Substitutions in an antibody Fv modelled against a bacterial hydrolase

Target, a bacterial hydrolase: MALPLAPRPTVIYVDVDDTLVRSFGSKRIPMFPMVERVRELHERGAELYCWSTGGAAYARQTATELGLADCFVAFLPKPHLLLDDVAVKDWRMREVHPSEAPSRDVEELLRRPG

Starting Fv (heavy chain H: and light chain L:, each numbered sequentially): VH: EVQLEESGPELVKPGASVKISCKASGYSFTDYLYNWLRQKPGQGLEWIGWVFYPYTEINEKFKDKATLTADTSSSIVYMHLSSLTSDDNAVYFCTRGLGDGKGHYWGEGTLLTVSS VL: DILMTQTPLSLPVSLGDQASISCRSSQSLLDSKGNNYLEWYLQKPGQSPTLLIYKASNRYSGVPDRFSGSGSGTDFTLKISRVEAEDLGVYYCFQNYDTPFTFGAGTKLEVK

Co-folded model of the target and the binder:
Amino acid sequence: MALPLAPRPTVIYVDVDDTLVRSFGSKRIPMFPMVERVRELHERGAELYCWSTGGAAYARQTATELGLADCFVAFLPKPHLLLDDVAVKDWRMREVHPSEAPSRDVEELLRRPG
Amino acid sequence: EVQLEESGPELVKPGASVKISCKASGYSFTDYLYNWLRQKPGQGLEWIGWVFYPYTEINEKFKDKATLTADTSSSIVYMHLSSLTSDDNAVYFCTRGLGDGKGHYWGEGTLLTVSS
Amino acid sequence: DILMTQTPLSLPVSLGDQASISCRSSQSLLDSKGNNYLEWYLQKPGQSPTLLIYKASNRYSGVPDRFSGSGSGTDFTLKISRVEAEDLGVYYCFQNYDTPFTFGAGTKLEVK
Repeated sequence: MALPLAPRPTVIYVDVDDTLVRSFGSKRIPMFPMVERVRELHERGAELYCWSTGGAAYARQTATELGLADCFVAFLPKPHLLLDDVAVKDWRMREVHPSEAPSRDVEELLRRPG
Repeated sequence: EVQLEESGPELVKPGASVKISCKASGYSFTDYLYNWLRQKPGQGLEWIGWVFYPYTEINEKFKDKATLTADTSSSIVYMHLSSLTSDDNAVYFCTRGLGDGKGHYWGEGTLLTVSS
Repeated sequence: DILMTQTPLSLPVSLGDQASISCRSSQSLLDSKGNNYLEWYLQKPGQSPTLLIYKASNRYSGVPDRFSGSGSGTDFTLKISRVEAEDLGVYYCFQNYDTPFTFGAGTKLEVK
């Protein structure tokens, strides 16, 4: 029996609009199940990044308003151009919709692609 | 297709309470804000409040009349109306997405009749 | 509370006519990002209201292009370029700028 090396944490990117907050008229209201799920993923050791088409400052401000800023390693804009020899569709990465993520088993979300 | 299924018509006596329900689609229930409105016979629309689990807001006019709750396991929003009088005679609508331009849907309405 | 005033309250038309409905709010519905939080709804007899226009000028999915919304701040207009029988009913303007959210009193569009 070989002893496993300590696994690297699962890296998860979390969007802002329509993932952590939803707009209704002039109001921005937290998506509570996703906010709770992000806290849970952080407590379980996931390495979390928050990103937005609105930019890094917007992502940071929103996460701060939600009390989630300390859960994230960094805040990023979403890219307009990605220079990579592998297309994103070919990355070993799972995509989970925010409507499904709160109802999924948290251990399933933490599982790294093989 | 999203559908909102309201509970059926209610005929109640003055002073009673009633709980009106609005059943929504499946496991995406907590992603959406649900509004309650009323329309008295021959009159316009009044906004009562909204539920966006676990948050709610009630129009001050209705703060002593209406209480809004949600049951996420069954995907139902509820409106409890108390101390009913004939002034409460109306059709009560639930909606999803009122005011956001995304997936706007209305229930068929629940007729409430308070009779002496 | 934001008061929404619609004029006229009754609008008799012949089919094929252009119709115009005005809505005035007691305070500006325009935010710092340039969004006007004003919507238009149609309620046909015995039915629930249906959304026509959101953010003052955007047609909701499936709404015919004969419907158009315009205006900003406190003054808004809904136009129907050519009224059809299916357009008859009561039109409401609605503000979602601030709670309590409020409707206008309605404009009944009916055949002369």

All structures and effects described here were computed predictions, and none was measured in the laboratory.

Round 1. H:L33Y ranked worse than the starting design. H:Leu33, in CDR-H1, had rested against target Phe24, a strand residue. With tyrosine in its place, the complex could not be modelled with confidence, so the new contacts were unknown. A larger, rigid ring bearing a hydroxyl may have fitted poorly where a compact aliphatic side chain had met the phenyl ring. Leucine was retained.

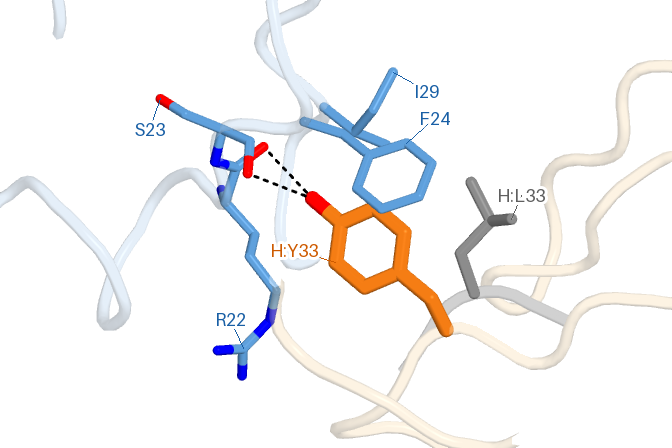
H:L33Y beside target Arg22, Ser23, Phe24 and Ile29, with the old side chain in gray, the new one in orange and target residues in blue. Here and below, any dashes link polar atoms that lie close in one sampled model; the text follows the consensus of the predictions, so the two can differ.

Round 2. H:P54I was predicted to be damaging. H:Pro54, in CDR-H2, had lain against Phe32 in a helix of the target, and the isoleucine variant gave no reliable binding geometry. Both side chains are nonpolar, so hydrophobicity alone was evidently insufficient. Proline also restricts the backbone and may have held the loop in a shape suited to this surface. The starting design remained the best so far.

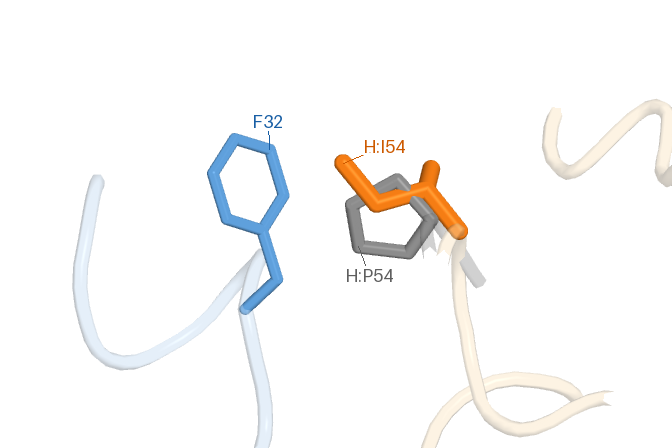
H:P54I near target Phe32, with the variant superimposed on the earlier design's pose.

Round 3. H:D31M was expected to enhance affinity greatly. H:Asp31, in CDR-H1, had touched target Ser99 and formed a backbone hydrogen bond to target Arg22. Methionine preserved both interactions and also reached target Met31, His97 and Pro98. Nearby, H:Tyr53 gained contact with target Pro33, and H:Tyr55 with target Ile29. The long, flexible, nonpolar side chain probably filled space between target loops that a short carboxylate could not, while avoiding the cost of burying a charge. This variant became the best design so far.

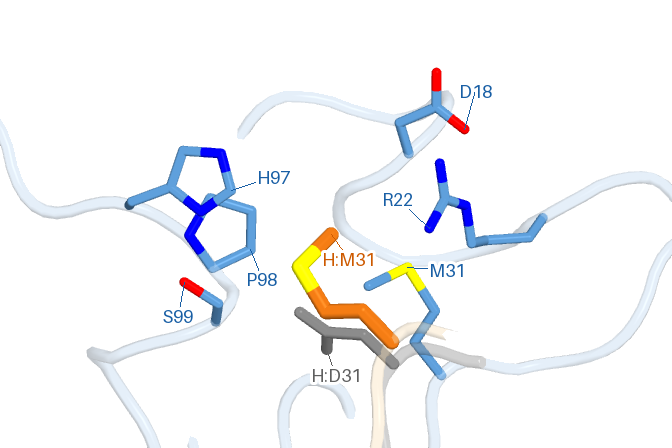
H:D31M among target Asp18, Arg22, Met31, His97, Pro98 and Ser99.

Round 4. H:L98D was predicted to be tolerated, ranking about level with the best design so far. H:Leu98, in CDR-H3, had leaned on target Arg22 and Phe24, whereas aspartate made no persistent contact with the target, not even a salt bridge to the arginine. The leucine's packing therefore appeared to contribute little. The substitution was not carried forward.

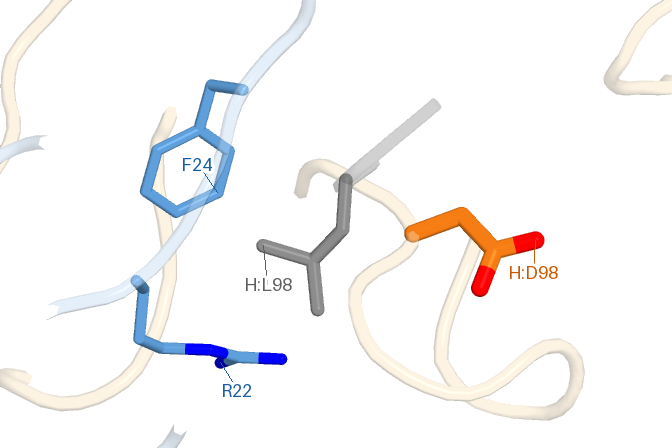
H:L98D with target Arg22 and Phe24.

Round 5. The combination H:S28T/H:L98E/L:Y97V was expected to reduce affinity. H:Thr28 touched target Ser99 as serine had. H:Glu98 kept the contact with target Phe24, lost that with Arg22 and formed a hydrogen bond to the backbone of Gly25. In CDR-L3, L:Tyr97 had packed against target Ser26 and made backbone hydrogen bonds with it; valine retained only part of that bonding and none of the packing. L:Thr99 also lost target Lys27, and L:Phe101 replaced H:Phe52 against target Phe24. A looser hold on the target's Ser26 loop was a plausible cause, but no substitution was tested alone, and all three were discarded.

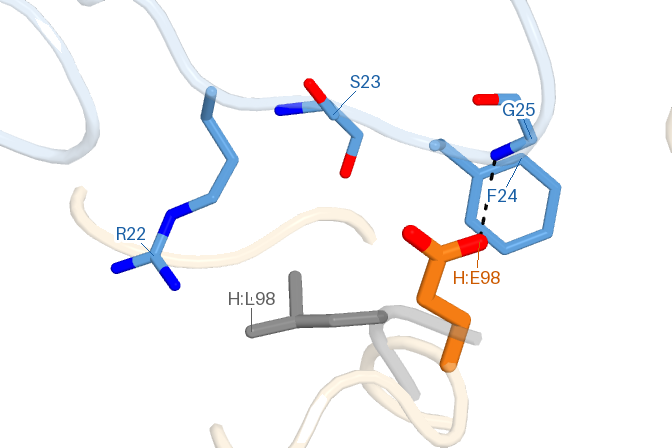
H:L98E with target Arg22, Ser23, Phe24 and Gly25.

Round 6. H:D100K ranked far worse than the best design so far. H:Asp100, in CDR-H3, had made no stable contact with the target, and lysine formed a salt bridge with target Asp18. Target Phe24 lost H:Phe52 while gaining H:Asn35 and L:Phe101. These contacts did not explain so large a decline. The charge reversal may have disturbed the CDR-H3 loop, which already carried H:Lys102, and the new ion pair was no guarantee of a better design. Aspartate was kept.

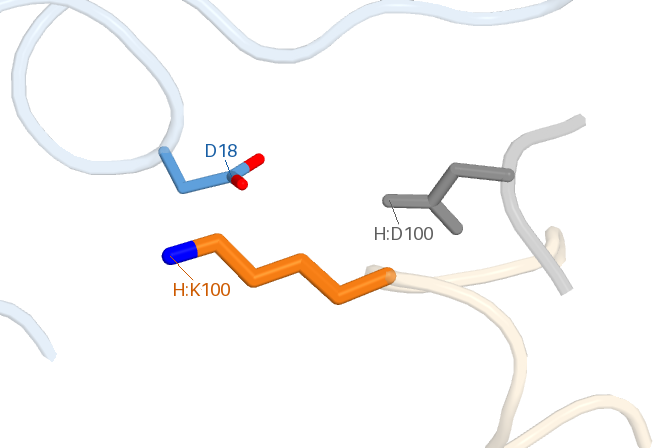
H:D100K near target Asp18, with the previous binder superimposed on the new pose.

Round 7. For H:L98Y, predicted affinity was essentially unchanged. Like leucine, tyrosine packed against target Arg22 and Phe24, and it added a hydrogen bond to Arg22. Target Phe24 again exchanged H:Phe52 for L:Phe101. Together with round 4, this suggested a permissive position, where neither removing contacts nor adding one mattered much. Leucine stayed in place.

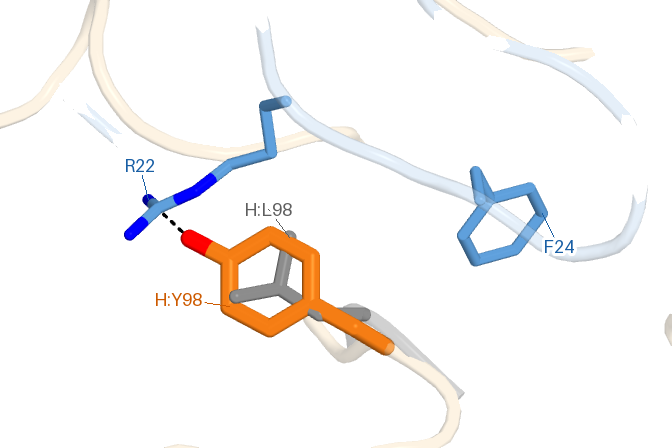
H:L98Y with target Arg22 and Phe24.

Round 8. H:F52D/H:Y55W/L:Y37N was predicted to be damaging. H:Phe52, in CDR-H2, had contacted target Arg22, Phe24, Ile29 and Met31; aspartate formed a salt bridge with Arg22 but otherwise touched only Ile29. H:Tyr55 had covered target Ile29, Pro30 and Phe32, whereas tryptophan packed against Ile29 alone and hydrogen-bonded to the Pro30 backbone. In CDR-L1, L:Asn37 replaced the tyrosine's packing on target Gly25 with a hydrogen bond to that residue's backbone. H:Met31 moved from target His97 toward Pro33, Met34 and Pro102, while H:Thr30 and H:Tyr53 lost target Pro33. The new polar interactions probably failed to repay the lost nonpolar packing, although the individual effects could not be separated. The set was not adopted.

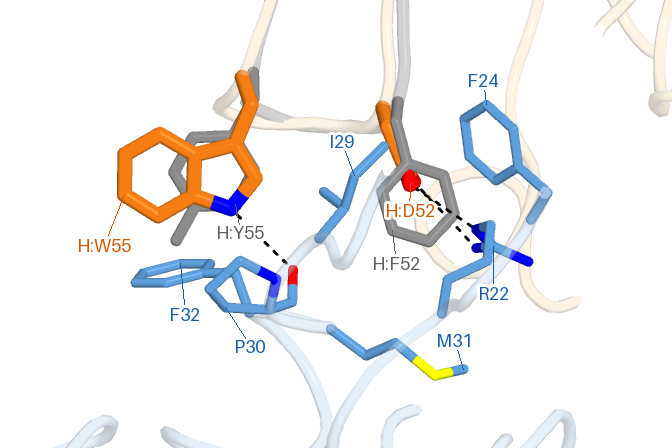
H:F52D/H:Y55W with target Arg22, Phe24, Ile29, Pro30, Met31 and Phe32.

Round 9. H:M31A was expected to reduce affinity. Alanine kept the backbone hydrogen bond to target Arg22 and the contact with Ser99, but fell short of target Met31, His97 and Pro98. The contacts that H:Tyr53 and H:Tyr55 had gained in round 3 disappeared, and target Phe24 changed partners as in round 7. The result suggested that methionine's benefit depended on its reach and not merely on removal of the original charge. Methionine was retained.

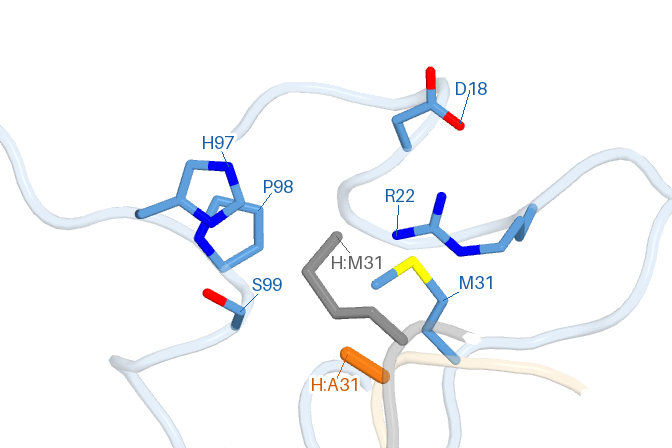
H:M31A among target Asp18, Arg22, Met31, His97, Pro98 and Ser99.

Round 10. A large loss of affinity was predicted for H:Y32F/H:E57D/L:Y37R. H:Tyr32 had only grazed target Arg22, and phenylalanine contacted target Ser99 instead. H:Asp57 preserved the glutamate's salt bridge with target Lys27. L:Arg37 gave up the tyrosine's contact with target Gly25 and lay close to target Arg22, bringing two positive charges together. The binder shifted on the target: H:Met31 lost its bond to target Arg22 and traded His97 for Pro33 and Pro102, H:Thr30 left target Pro33, and H:Lys102 met target His97. Charge repulsion could have driven the shift, but this round alone could not assign the cause. None of the three was kept.

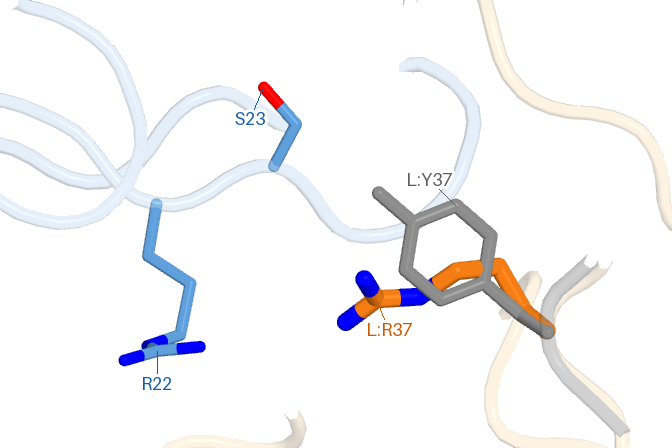
L:Y37R near target Arg22 and Ser23, with the previous binder superimposed on the new pose.

Round 11. H:M31S ranked worse than the best design so far. Serine retained only the backbone hydrogen bond to target Arg22, losing the methionine's packing against target Met31, His97, Pro98 and Ser99. Aspartate, alanine and serine had now all made that bond and all ranked below methionine, which pointed to side-chain packing as the difference. Methionine again stayed.

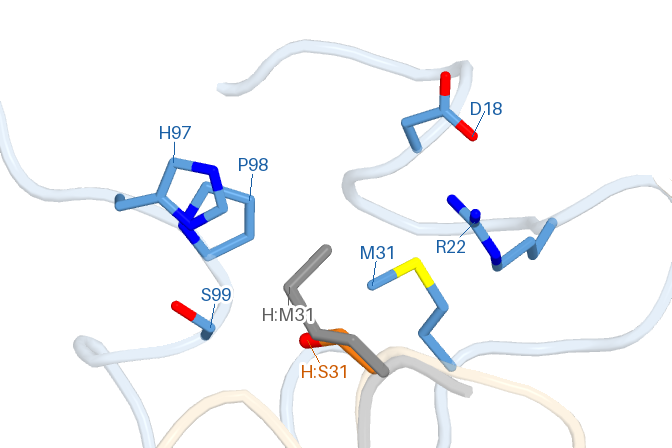
H:M31S among target Asp18, Arg22, Met31, His97, Pro98 and Ser99.

Round 12. On its own, L:Y37R was predicted to be severely damaging. Tyrosine had rested on target Gly25, whereas arginine found no lasting partner on the target. L:Tyr97 picked up target Gly25 and L:Thr99 hydrogen-bonded to target Lys27, but the heavy chain lost contacts between H:Thr30 and target Pro33, H:Met31 and target His97, and H:Phe52 and target Phe24. This substitution could therefore have accounted for the decline in round 10. A long cationic side chain may have been unsuited to a target surface bearing Arg22 and Lys27, although no direct repulsion was seen here. It was rejected.

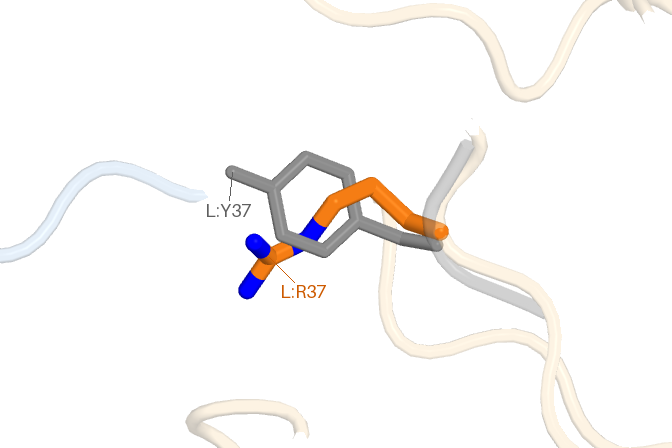
L:Y37R with the previous binder superimposed on the new pose and no target residue near enough to be drawn.

Round 13. L:F101Y was expected to enhance affinity. L:Phe101, in CDR-L3, had made no consistent contact with the target in the best design so far, and tyrosine only brushed target Phe24. So marginal a contact did not explain the gain. The added hydroxyl may have helped to settle neighbouring binder loops, but this was conjecture. The variant, which also carried H:D31M, became the best design so far.

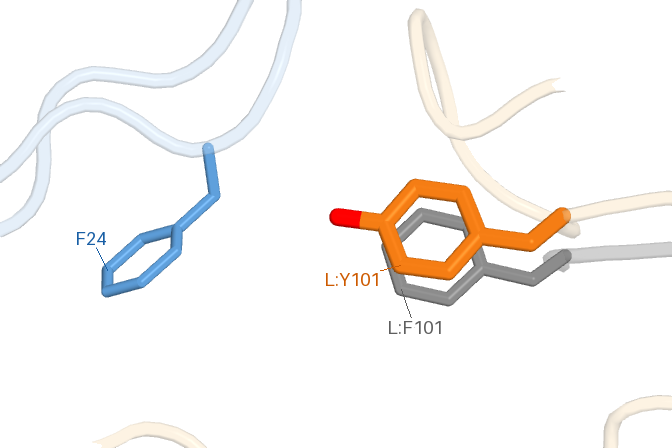
L:F101Y beside target Phe24.

Round 14. H:S28G/H:G97H/L:Y37N was predicted to be advantageous and was carried forward. H:Gly28 kept only a faint version of the serine's contact with target Ser99. At the base of CDR-H3, H:Gly97 had offered no steady contact, whereas H:His97 packed against target Phe24. L:Asn37 touched target Gly25 more lightly than tyrosine had, and L:Tyr97 gained contact with that glycine. H:Asp100 came near target Asp18, a potentially repulsive pairing that did not prevent the improvement. The imidazole ring against Phe24 was an attractive explanation, but no variant isolated it. L:Y37N had also been part of the lower-ranked set in round 8, so its own effect remained unresolved.

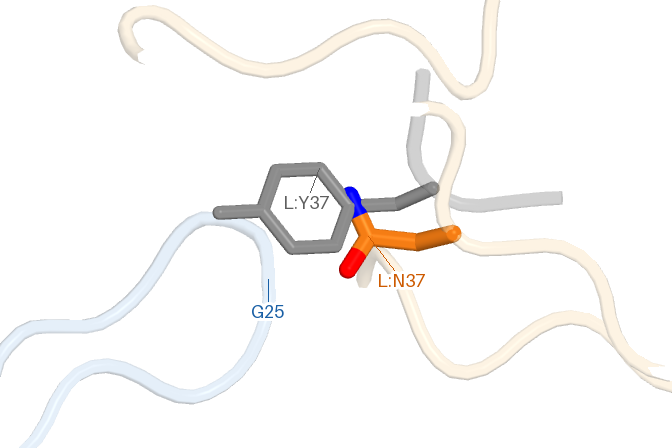
L:Y37N beside target Gly25.

The best design overall carried H:S28G/H:D31M/H:G97H/L:Y37N/L:F101Y. It ranked far better than the starting design, and its interface was predicted with confidence.

Final Fv: VH: EVQLEESGPELVKPGASVKISCKASGYGFTMYLYNWLRQKPGQGLEWIGWVFYPYTEINEKFKDKATLTADTSSSIVYMHLSSLTSDDNAVYFCTRHLGDGKGHYWGEGTLLTVSS VL: DILMTQTPLSLPVSLGDQASISCRSSQSLLDSKGNNNLEWYLQKPGQSPTLLIYKASNRYSGVPDRFSGSGSGTDFTLKISRVEAEDLGVYYCFQNYDTPYTFGAGTKLEVK

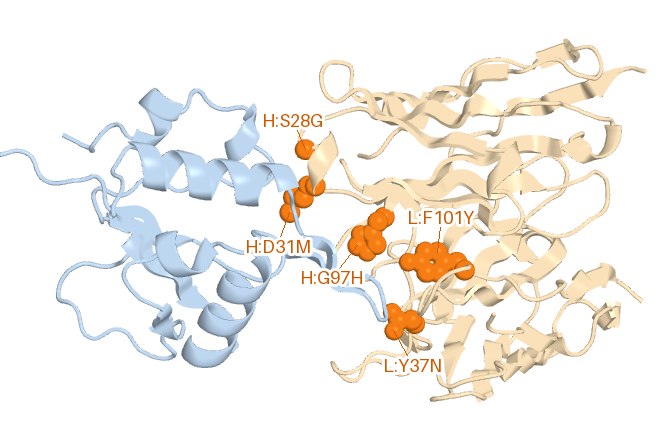
The whole final complex, with the target in pale blue, the binder in pale orange and side chains that differ from the start as orange spheres.

The predictions favored a binder that covered the target's nonpolar surface closely. The clearest preference was for a long, flexible, nonpolar side chain at H:31, where methionine reached target Met31, His97, Pro98 and Ser99. Target Phe24 was met by H:Leu33, H:Phe52 and H:His97, and the target stretch from Ile29 to Pro33 by H:Thr30, H:Pro54 and the aromatic H:Trp50, H:Phe52, H:Tyr53 and H:Tyr55. At the polar edge, the acidic H:Glu57 and L:Asp98 paired with target Lys27, L:Tyr97 and L:Asp98 hydrogen-bonded to target Ser26, and L:Lys33 to target Ser23. Tyrosine was preferred to phenylalanine at L:101, whereas H:98 accepted leucine, aspartate or tyrosine.

The predictions disfavored short side chains at H:31, tyrosine at H:33, isoleucine at H:54 and, most strongly, a positive charge introduced as arginine at L:37 or lysine at H:100. They also argued, less directly, against trading aromatic packing in CDR-H2 or at L:97 for smaller side chains, even when a salt bridge was gained in return.